Side-chain changes in an antibody Fv modelled against a Tox-MPTase4 domain-containing protein

The starting design is an antibody Fv set against a Tox-MPTase4 domain-containing protein from Alphaproteobacteria, whose sequence here may cover just one domain. All structures and outcomes below are computed predictions, and none comes from an assay. Numbering is sequential along each chain rather than by an antibody scheme.

Target sequence: MGYKMKSSVAKIIIENGLVEKKALPPGIQGVTYNDGTIAIDKNLSPVQQKIALSHERVHRDQILRGDLSYDDENIYWKGKKYPRKNMKEGFPKLEWEAEAYKKQSKK

Starting design: VH: EVQLQQSGAELVKPGASVKLSCTASGFTDNNYDIHWVKQRPEKGLEWIGRIDLEDGSTKYDPKFQDKATITADTSSNTAYLQLSSLTSEDTAVYYCAGRYSSGLDYWGQGTTLTVSS VL: DIQMTQSPASLSASVGETVTITCRASGNRDALVAWYQQKQGKSPQLLVYNIRFLADGVPSRFSGSGSGTQYSLKINSLQPEDFGSYYCQHLLSPPYTFGGGTKLEIK

The predicted pose of the binder on its target:
Amino acid sequence: MGYKMKSSVAKIIIENGLVEKKALPPGIQGVTYNDGTIAIDKNLSPVQQKIALSHERVHRDQILRGDLSYDDENIYWKGKKYPRKNMKEGFPKLEWEAEAYKKQSKK
Amino acid sequence: EVQLQQSGAELVKPGASVKLSCTASGFTDNNYDIHWVKQRPEKGLEWIGRIDLEDGSTKYDPKFQDKATITADTSSNTAYLQLSSLTSEDTAVYYCAGRYSSGLDYWGQGTTLTVSS
Amino acid sequence: DIQMTQSPASLSASVGETVTITCRASGNRDALVAWYQQKQGKSPQLLVYNIRFLADGVPSRFSGSGSGTQYSLKINSLQPEDFGSYYCQHLLSPPYTFGGGTKLEIK
Repeated sequence: MGYKMKSSVAKIIIENGLVEKKALPPGIQGVTYNDGTIAIDKNLSPVQQKIALSHERVHRDQILRGDLSYDDENIYWKGKKYPRKNMKEGFPKLEWEAEAYKKQSKK
Repeated sequence: EVQLQQSGAELVKPGASVKLSCTASGFTDNNYDIHWVKQRPEKGLEWIGRIDLEDGSTKYDPKFQDKATITADTSSNTAYLQLSSLTSEDTAVYYCAGRYSSGLDYWGQGTTLTVSS
Repeated sequence: DIQMTQSPASLSASVGETVTITCRASGNRDALVAWYQQKQGKSPQLLVYNIRFLADGVPSRFSGSGSGTQYSLKINSLQPEDFGSYYCQHLLSPPYTFGGGTKLEIK
């Protein structure tokens, strides 16, 4: 028996992960939550949705292995704090984003 | 290794102010937050606020906004909690705690504040 | 502001039993949850960070889980040193509120 919970972060982390498609704020193609669930912008084309999902699955793996977490003010990466106000989210030079961009472009 | 050493117990009269200190050692940089936590015997842990030691910014629980002031002196690796207009409700143990990551990783030993006439 | 409703407030159990303590977040968004142990007369100590990861030196009989609004700390095969108080904390956005606590007593 399978369930689908309806809250924005009510998705259960299962071995395969849960992915929700919904409207996201402008400029945001995907979000990975601390519990490992993923939201992808519903308004992207199907091709763009696949790329975004591939990107967010890297962040999910980073979260589930304990390297990545965040709160509203900071990103925490490998035991260090990076204030969100000093960065552009999704920027490829950020260490956690570099892995995601590299892996999303592999064939 | 990181350690947080808090100032000694305080006995103060209602209406006074007090300034509690929390001195950190074993840090290699300022990339952490210091949080202050109140504990009355039967109320559990209450988060007061935090200071980011890298940029000096503060955040408070609204119910402590007019009671508490958090400051820091990075040259001495010391954070401070000032409590004003003390009443018996301020009698508690006050903890400082350091946050490097997804939890309050290090805790001071606590400072007992007694407000008594 | 997110409130953490922790239950039970007190719990009696015998050495060797398994217990579960729960926290419910008042929101329906992502949560960053930590768990603390406080032994009588001592400062709190971090047990679990980011929902499910054990702090250094914490025995594997402790585990954290959860998603959405529901989070749990499970203690398998209770030992005499496990008796004390337990608190959850929400760490996603200020104020970083604690649950009301659970006092775990030997029966």

VH binds mostly through charge in the model. Its D33 and D52 pair with target K81, D55 with target K85, R50 with target E73 and R99 with target D71. In VL, D30 and I51 lie by the target loop holding N34 and D35, F53 rests on target L64, R65 and G66, and L92 meets target Y70, D71 and D72.

The first variant changes L to F at position 92 of VL, in CDR-L3, and predicted binding is stronger. The phenylalanine keeps the leucine's packing on target Y70 and D71 and its backbone hydrogen bond to D72, and also packs against D72. The broader ring probably covers this stretch better, although VL Y96 loses its hydrogen bond to target E73. This becomes the running best.

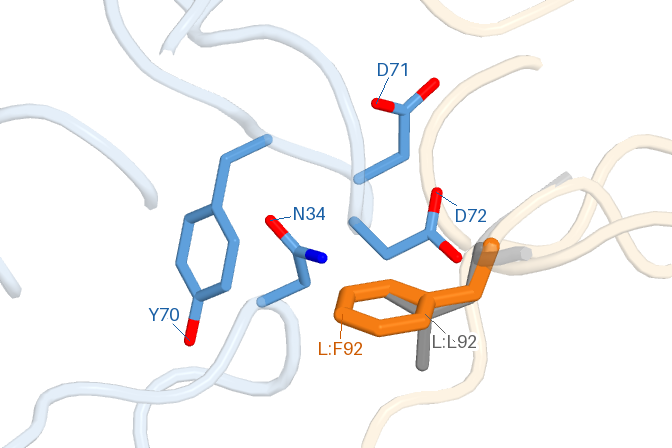
VL L to F at position 92 beside target Y70, D71 and D72, with the old side chain gray, the new one orange and target residues blue. The close-ups each come from a single predicted structure, whose polar contacts are dashed; a bond that most other predictions lack is treated as absent in the text.

Changing R to Y at position 99 of VH, in CDR-H3, leaves predicted affinity about level with the running best. The salt bridge to target D71 gives way to packing on target Y76. New salt bridges elsewhere may offset the loss, and the change is not kept.

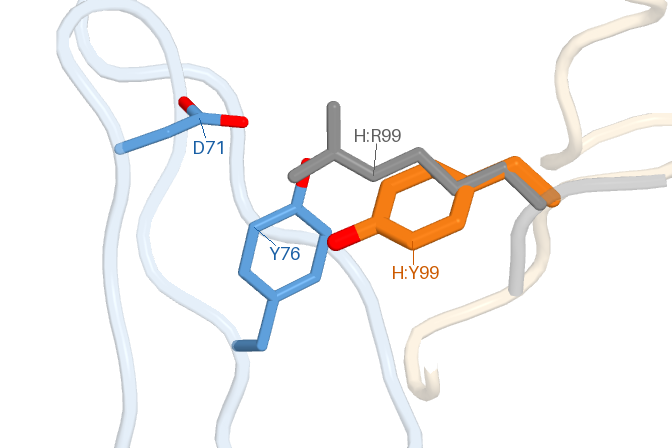
VH R to Y at position 99, with target D71 and Y76.

With R to Q at position 29 of VL, in CDR-L1, the calculation has no real preference. Glutamine still lies against target Y33 but gives up the arginine's salt bridge to E20 and hydrogen bond to T37, so those polar links seem dispensable. Arginine stays.

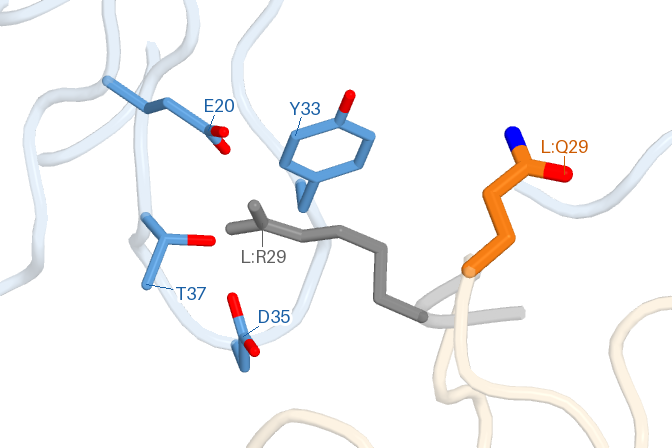
VL R to Q at position 29, with target E20, Y33, D35 and T37.

L to D at position 32 of VL, also in CDR-L1, is disfavored by the calculation. The leucine only grazes target N34, S69, Y70 and D71, and aspartate reaches less still. A negative charge near target D71 is a plausible cause.

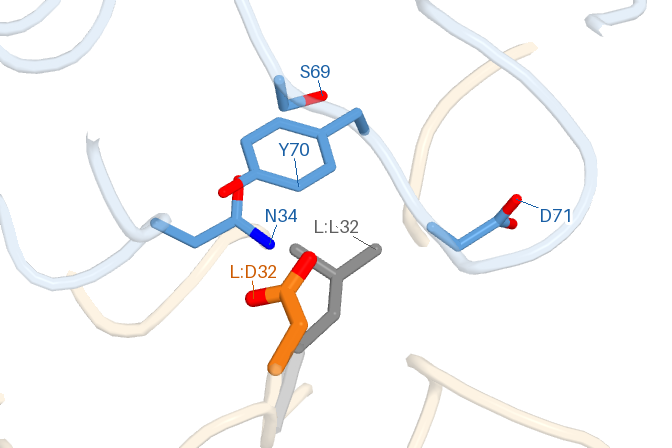
VL L to D at position 32, with target N34, S69, Y70 and D71.

The next variant combines D to Y at position 33 of VH (CDR-H1), N to R at position 50 of VL (CDR-L2) and F to K at position 92 of VL. Predicted binding is weaker. VH Y33 trades a salt bridge with target K81 for packing on it and a hydrogen bond to N74. VL R50, where asparagine made little contact, bonds to the backbone of target G66. VL K92 pairs with target D72 but leaves Y70. No single change can be blamed, and none is kept.

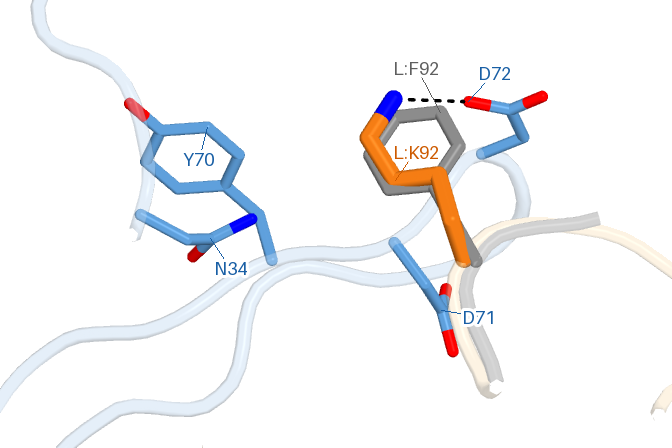
VL F to K at position 92, with target N34, Y70, D71 and D72.

For A to Q at position 31 of VL, in CDR-L1, predicted affinity is essentially unchanged. Alanine hardly reaches target N34, and the backbone hydrogen bond that glutamine makes to it brings no evident benefit. Alanine stays.

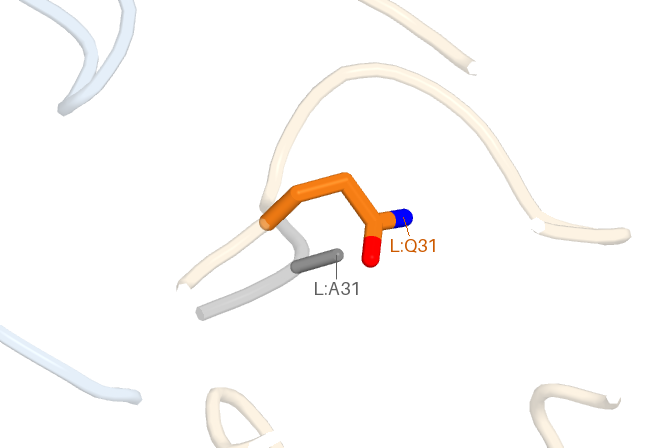
VL A to Q at position 31, with no target residue near enough to draw.

R to T at position 29 of VL makes predicted binding far weaker. The complex no longer has a reliable pose, so the new contacts cannot be read. Since glutamine was tolerated, the short, branched threonine may fail to lie along target Y33 or may disturb the loop.

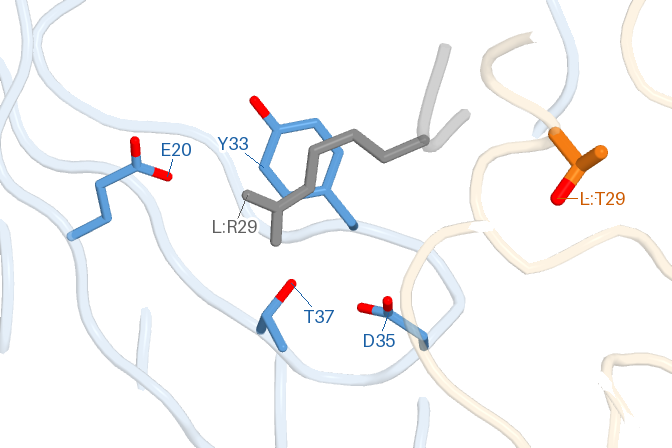
VL R to T at position 29, overlaid on the earlier design's pose, with target E20, Y33, D35 and T37.

The calculation is indifferent to L to R at position 32 of VL. In place of leucine's glancing contacts, arginine packs on target N34, Y70, D71 and Y76 and forms a salt bridge with D71. Positive charge appears to be tolerated better than negative here, but the added contacts yield no gain and leucine stays.

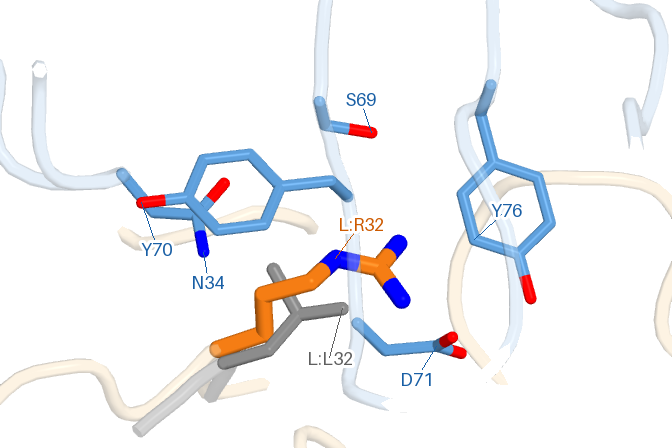
VL L to R at position 32, with target N34, S69, Y70, D71 and Y76.

S to R at position 93 of VL, in CDR-L3, also gives about the same predicted affinity. Serine's hydrogen bond to target D72 is exchanged for packing, with no salt bridge despite the opposite charges. The running best stands.

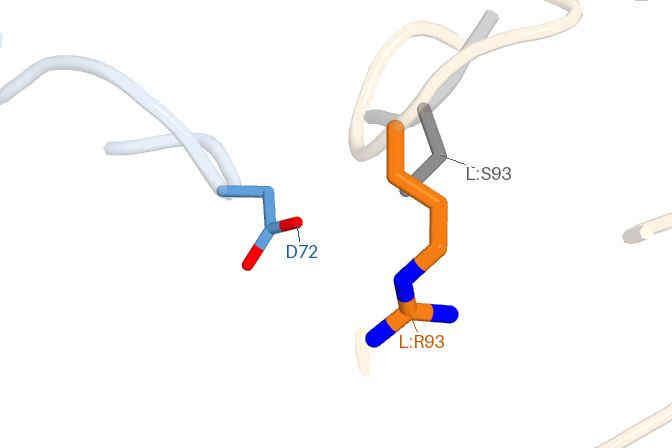
VL S to R at position 93, with target D72.

R to K at position 99 of VH is favored by the calculation. Lysine leaves target D71 and donates a hydrogen bond to Y76, while VH S101 settles on target G79, VL R29 pairs with target D35 and VL N50 bonds to target S69. Tyrosine at this position also brought the G79 and D35 contacts without a gain, so the bonds to Y76 and S69 may make the difference. This is the new running best.

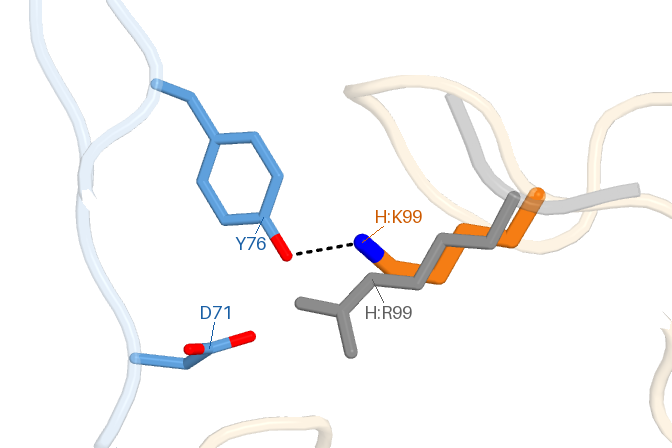
VH R to K at position 99, with target D71 and Y76.

Predicted affinity is lower with A to S at position 31 of VL. Both residues only brush target N34, and the contacts do not explain the drop.

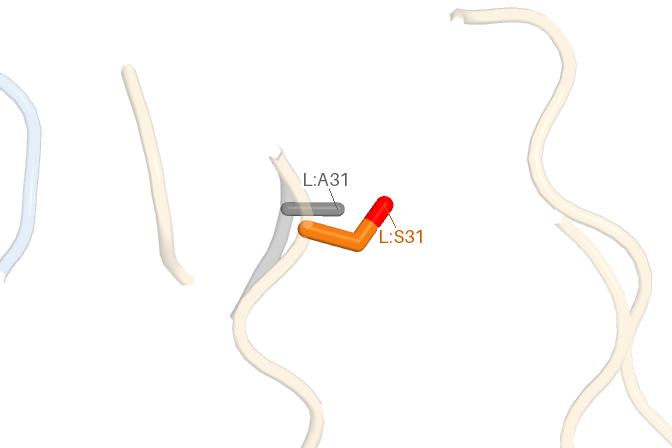
VL A to S at position 31, with no target residue close enough to show.

F to N at position 92 of VL weakens predicted binding. The backbone hydrogen bond to target D72 survives, but the packing on Y70, D71 and D72 goes, as does the bond from VH K99 to target Y76. A small amide evidently cannot stand in for the ring.

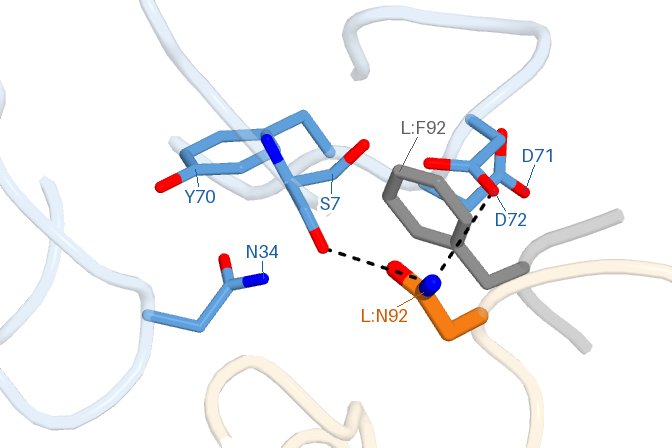
VL F to N at position 92, with target S7, N34, Y70, D71 and D72.

The calculation disfavors N to R at position 31 of VH, in CDR-H1. Packing on target K81 is replaced by a hydrogen bond to its backbone, and the contacts of VH S101 with target G79 and VL R29 with target D35 are lost. A positive side chain may sit poorly beside that lysine.

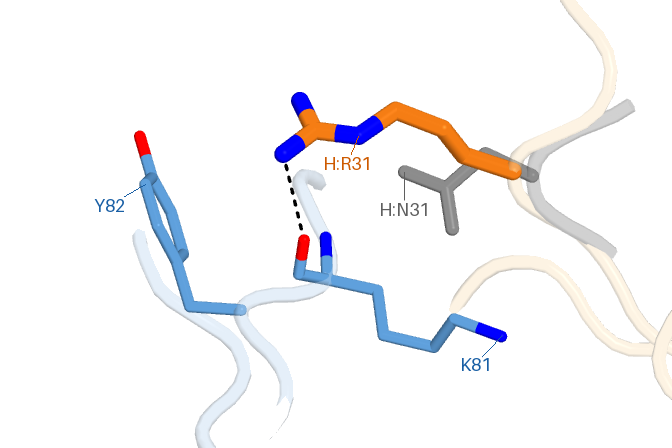
VH N to R at position 31, with target K81 and Y82.

With F to I at position 92 of VL, predicted affinity is much lower. Isoleucine holds the backbone bond to target D72 but packs on S7 instead of Y70, D71 and D72, and VL N50 loses target S69. Leucine did pack on Y70 and D71, so shape seems to matter as well as hydrophobicity.

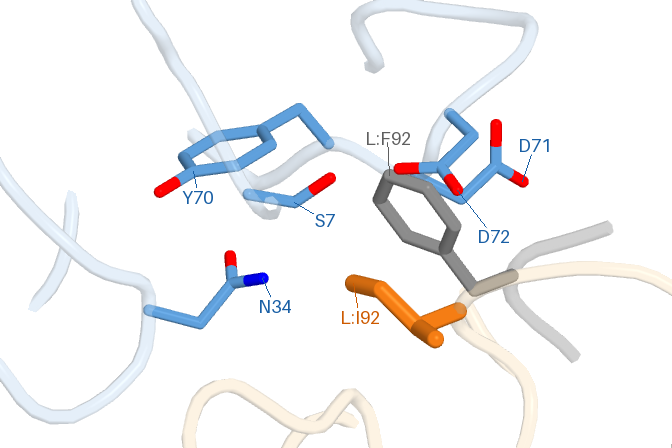
VL F to I at position 92, with target S7, N34, Y70, D71 and D72.

Y to Q at position 100 of VH, in CDR-H3, gives weaker predicted binding. Tyrosine skims target Y76 and glutamine skims Y76 and G79, which leaves the reason unclear.

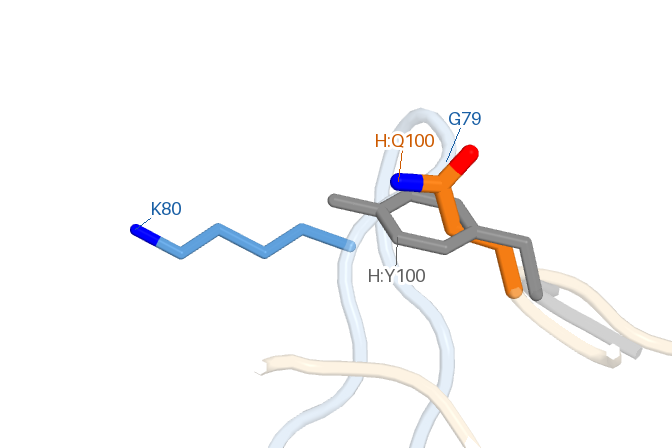
VH Y to Q at position 100, with target G79 and K80.

F to Y at position 53 of VL, in CDR-L2, is strongly disfavored by the calculation. The ring still packs on target L64, R65 and G66, and tyrosine adds hydrogen bonds to the backbone of I63, L64 and G66. Yet VL N50 loses its bond to target S69, VL L32 leaves target N34 and VH S101 leaves target G79. Accommodating the hydroxyl at this helix end may shift the wider interface.

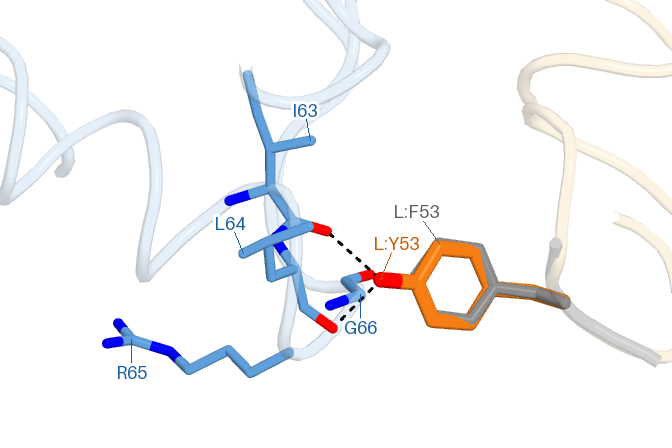
VL F to Y at position 53, with target I63, L64, R65 and G66.

Another variant joins Y to K at position 100 of VH with D to N at position 30 and A to L at position 31 of VL, both in CDR-L1. Predicted affinity is higher. VL D30 packed only on target Y33, whereas N30 also packs on Y70 and hydrogen bonds to Y70 and to the side chain and backbone of N34. An amide can donate hydrogen bonds and removes a negative charge near target D35. VH K100 and VL L31 remain marginal contacts, like the residues they replace. The asparagine is the most visible difference, but no variant isolates it, and all three changes are carried forward.

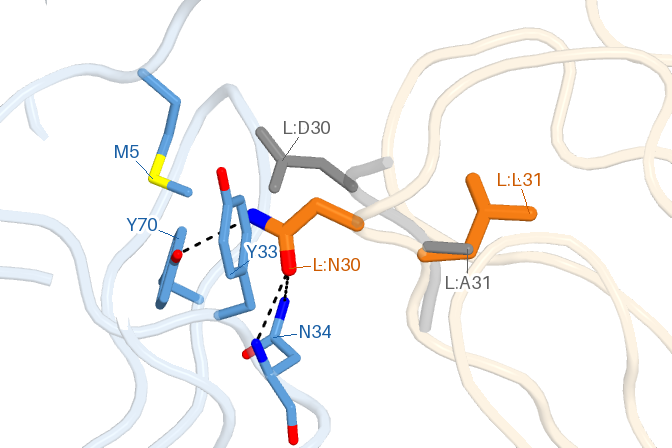
VL D to N at position 30 and A to L at position 31, with target M5, Y33, N34 and Y70.

That variant is the best overall, with VH K99 and K100 and VL N30, L31 and F92. Its predicted binding is far stronger than the starting design's, and its modelled interface is confident.

Final design: VH: EVQLQQSGAELVKPGASVKLSCTASGFTDNNYDIHWVKQRPEKGLEWIGRIDLEDGSTKYDPKFQDKATITADTSSNTAYLQLSSLTSEDTAVYYCAGKKSSGLDYWGQGTTLTVSS VL: DIQMTQSPASLSASVGETVTITCRASGNRNLLVAWYQQKQGKSPQLLVYNIRFLADGVPSRFSGSGSGTQYSLKINSLQPEDFGSYYCQHLFSPPYTFGGGTKLEIK

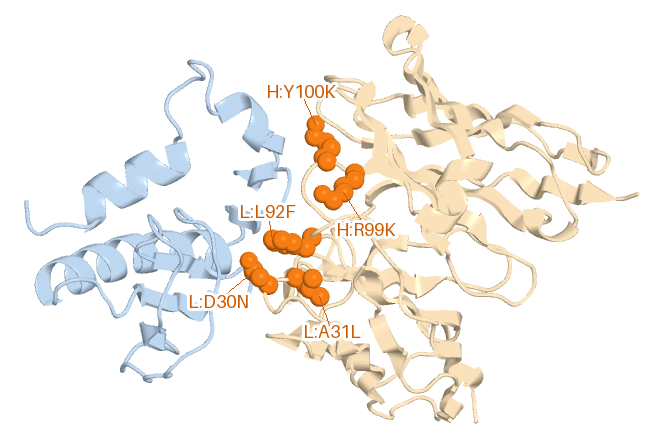
The whole final complex, target pale blue and binder pale orange, with side chains that differ from the start as orange spheres.

Against this target, the predictions favor phenylalanine at VL 92 over target Y70 to D72, phenylalanine at VL 53 on target L64 to G66, and lysine at VH 99 reaching target Y76. They favor a long side chain at VL 29 along target Y33 and, as part of a combined change, a neutral amide at VL 30 by target N34 and Y70. The best model retains VH D33, D52 and D55 facing target K81 and K85, and VH R50 facing target E73, though none was tested alone.

The predictions argue against asparagine or isoleucine at VL 92, tyrosine at VL 53, threonine at VL 29, serine at VL 31, aspartate at VL 32, arginine at VH 31 and glutamine at VH 100. An added hydrogen bond or salt bridge often brings no predicted gain, so each is best judged by what happens across the rest of the interface.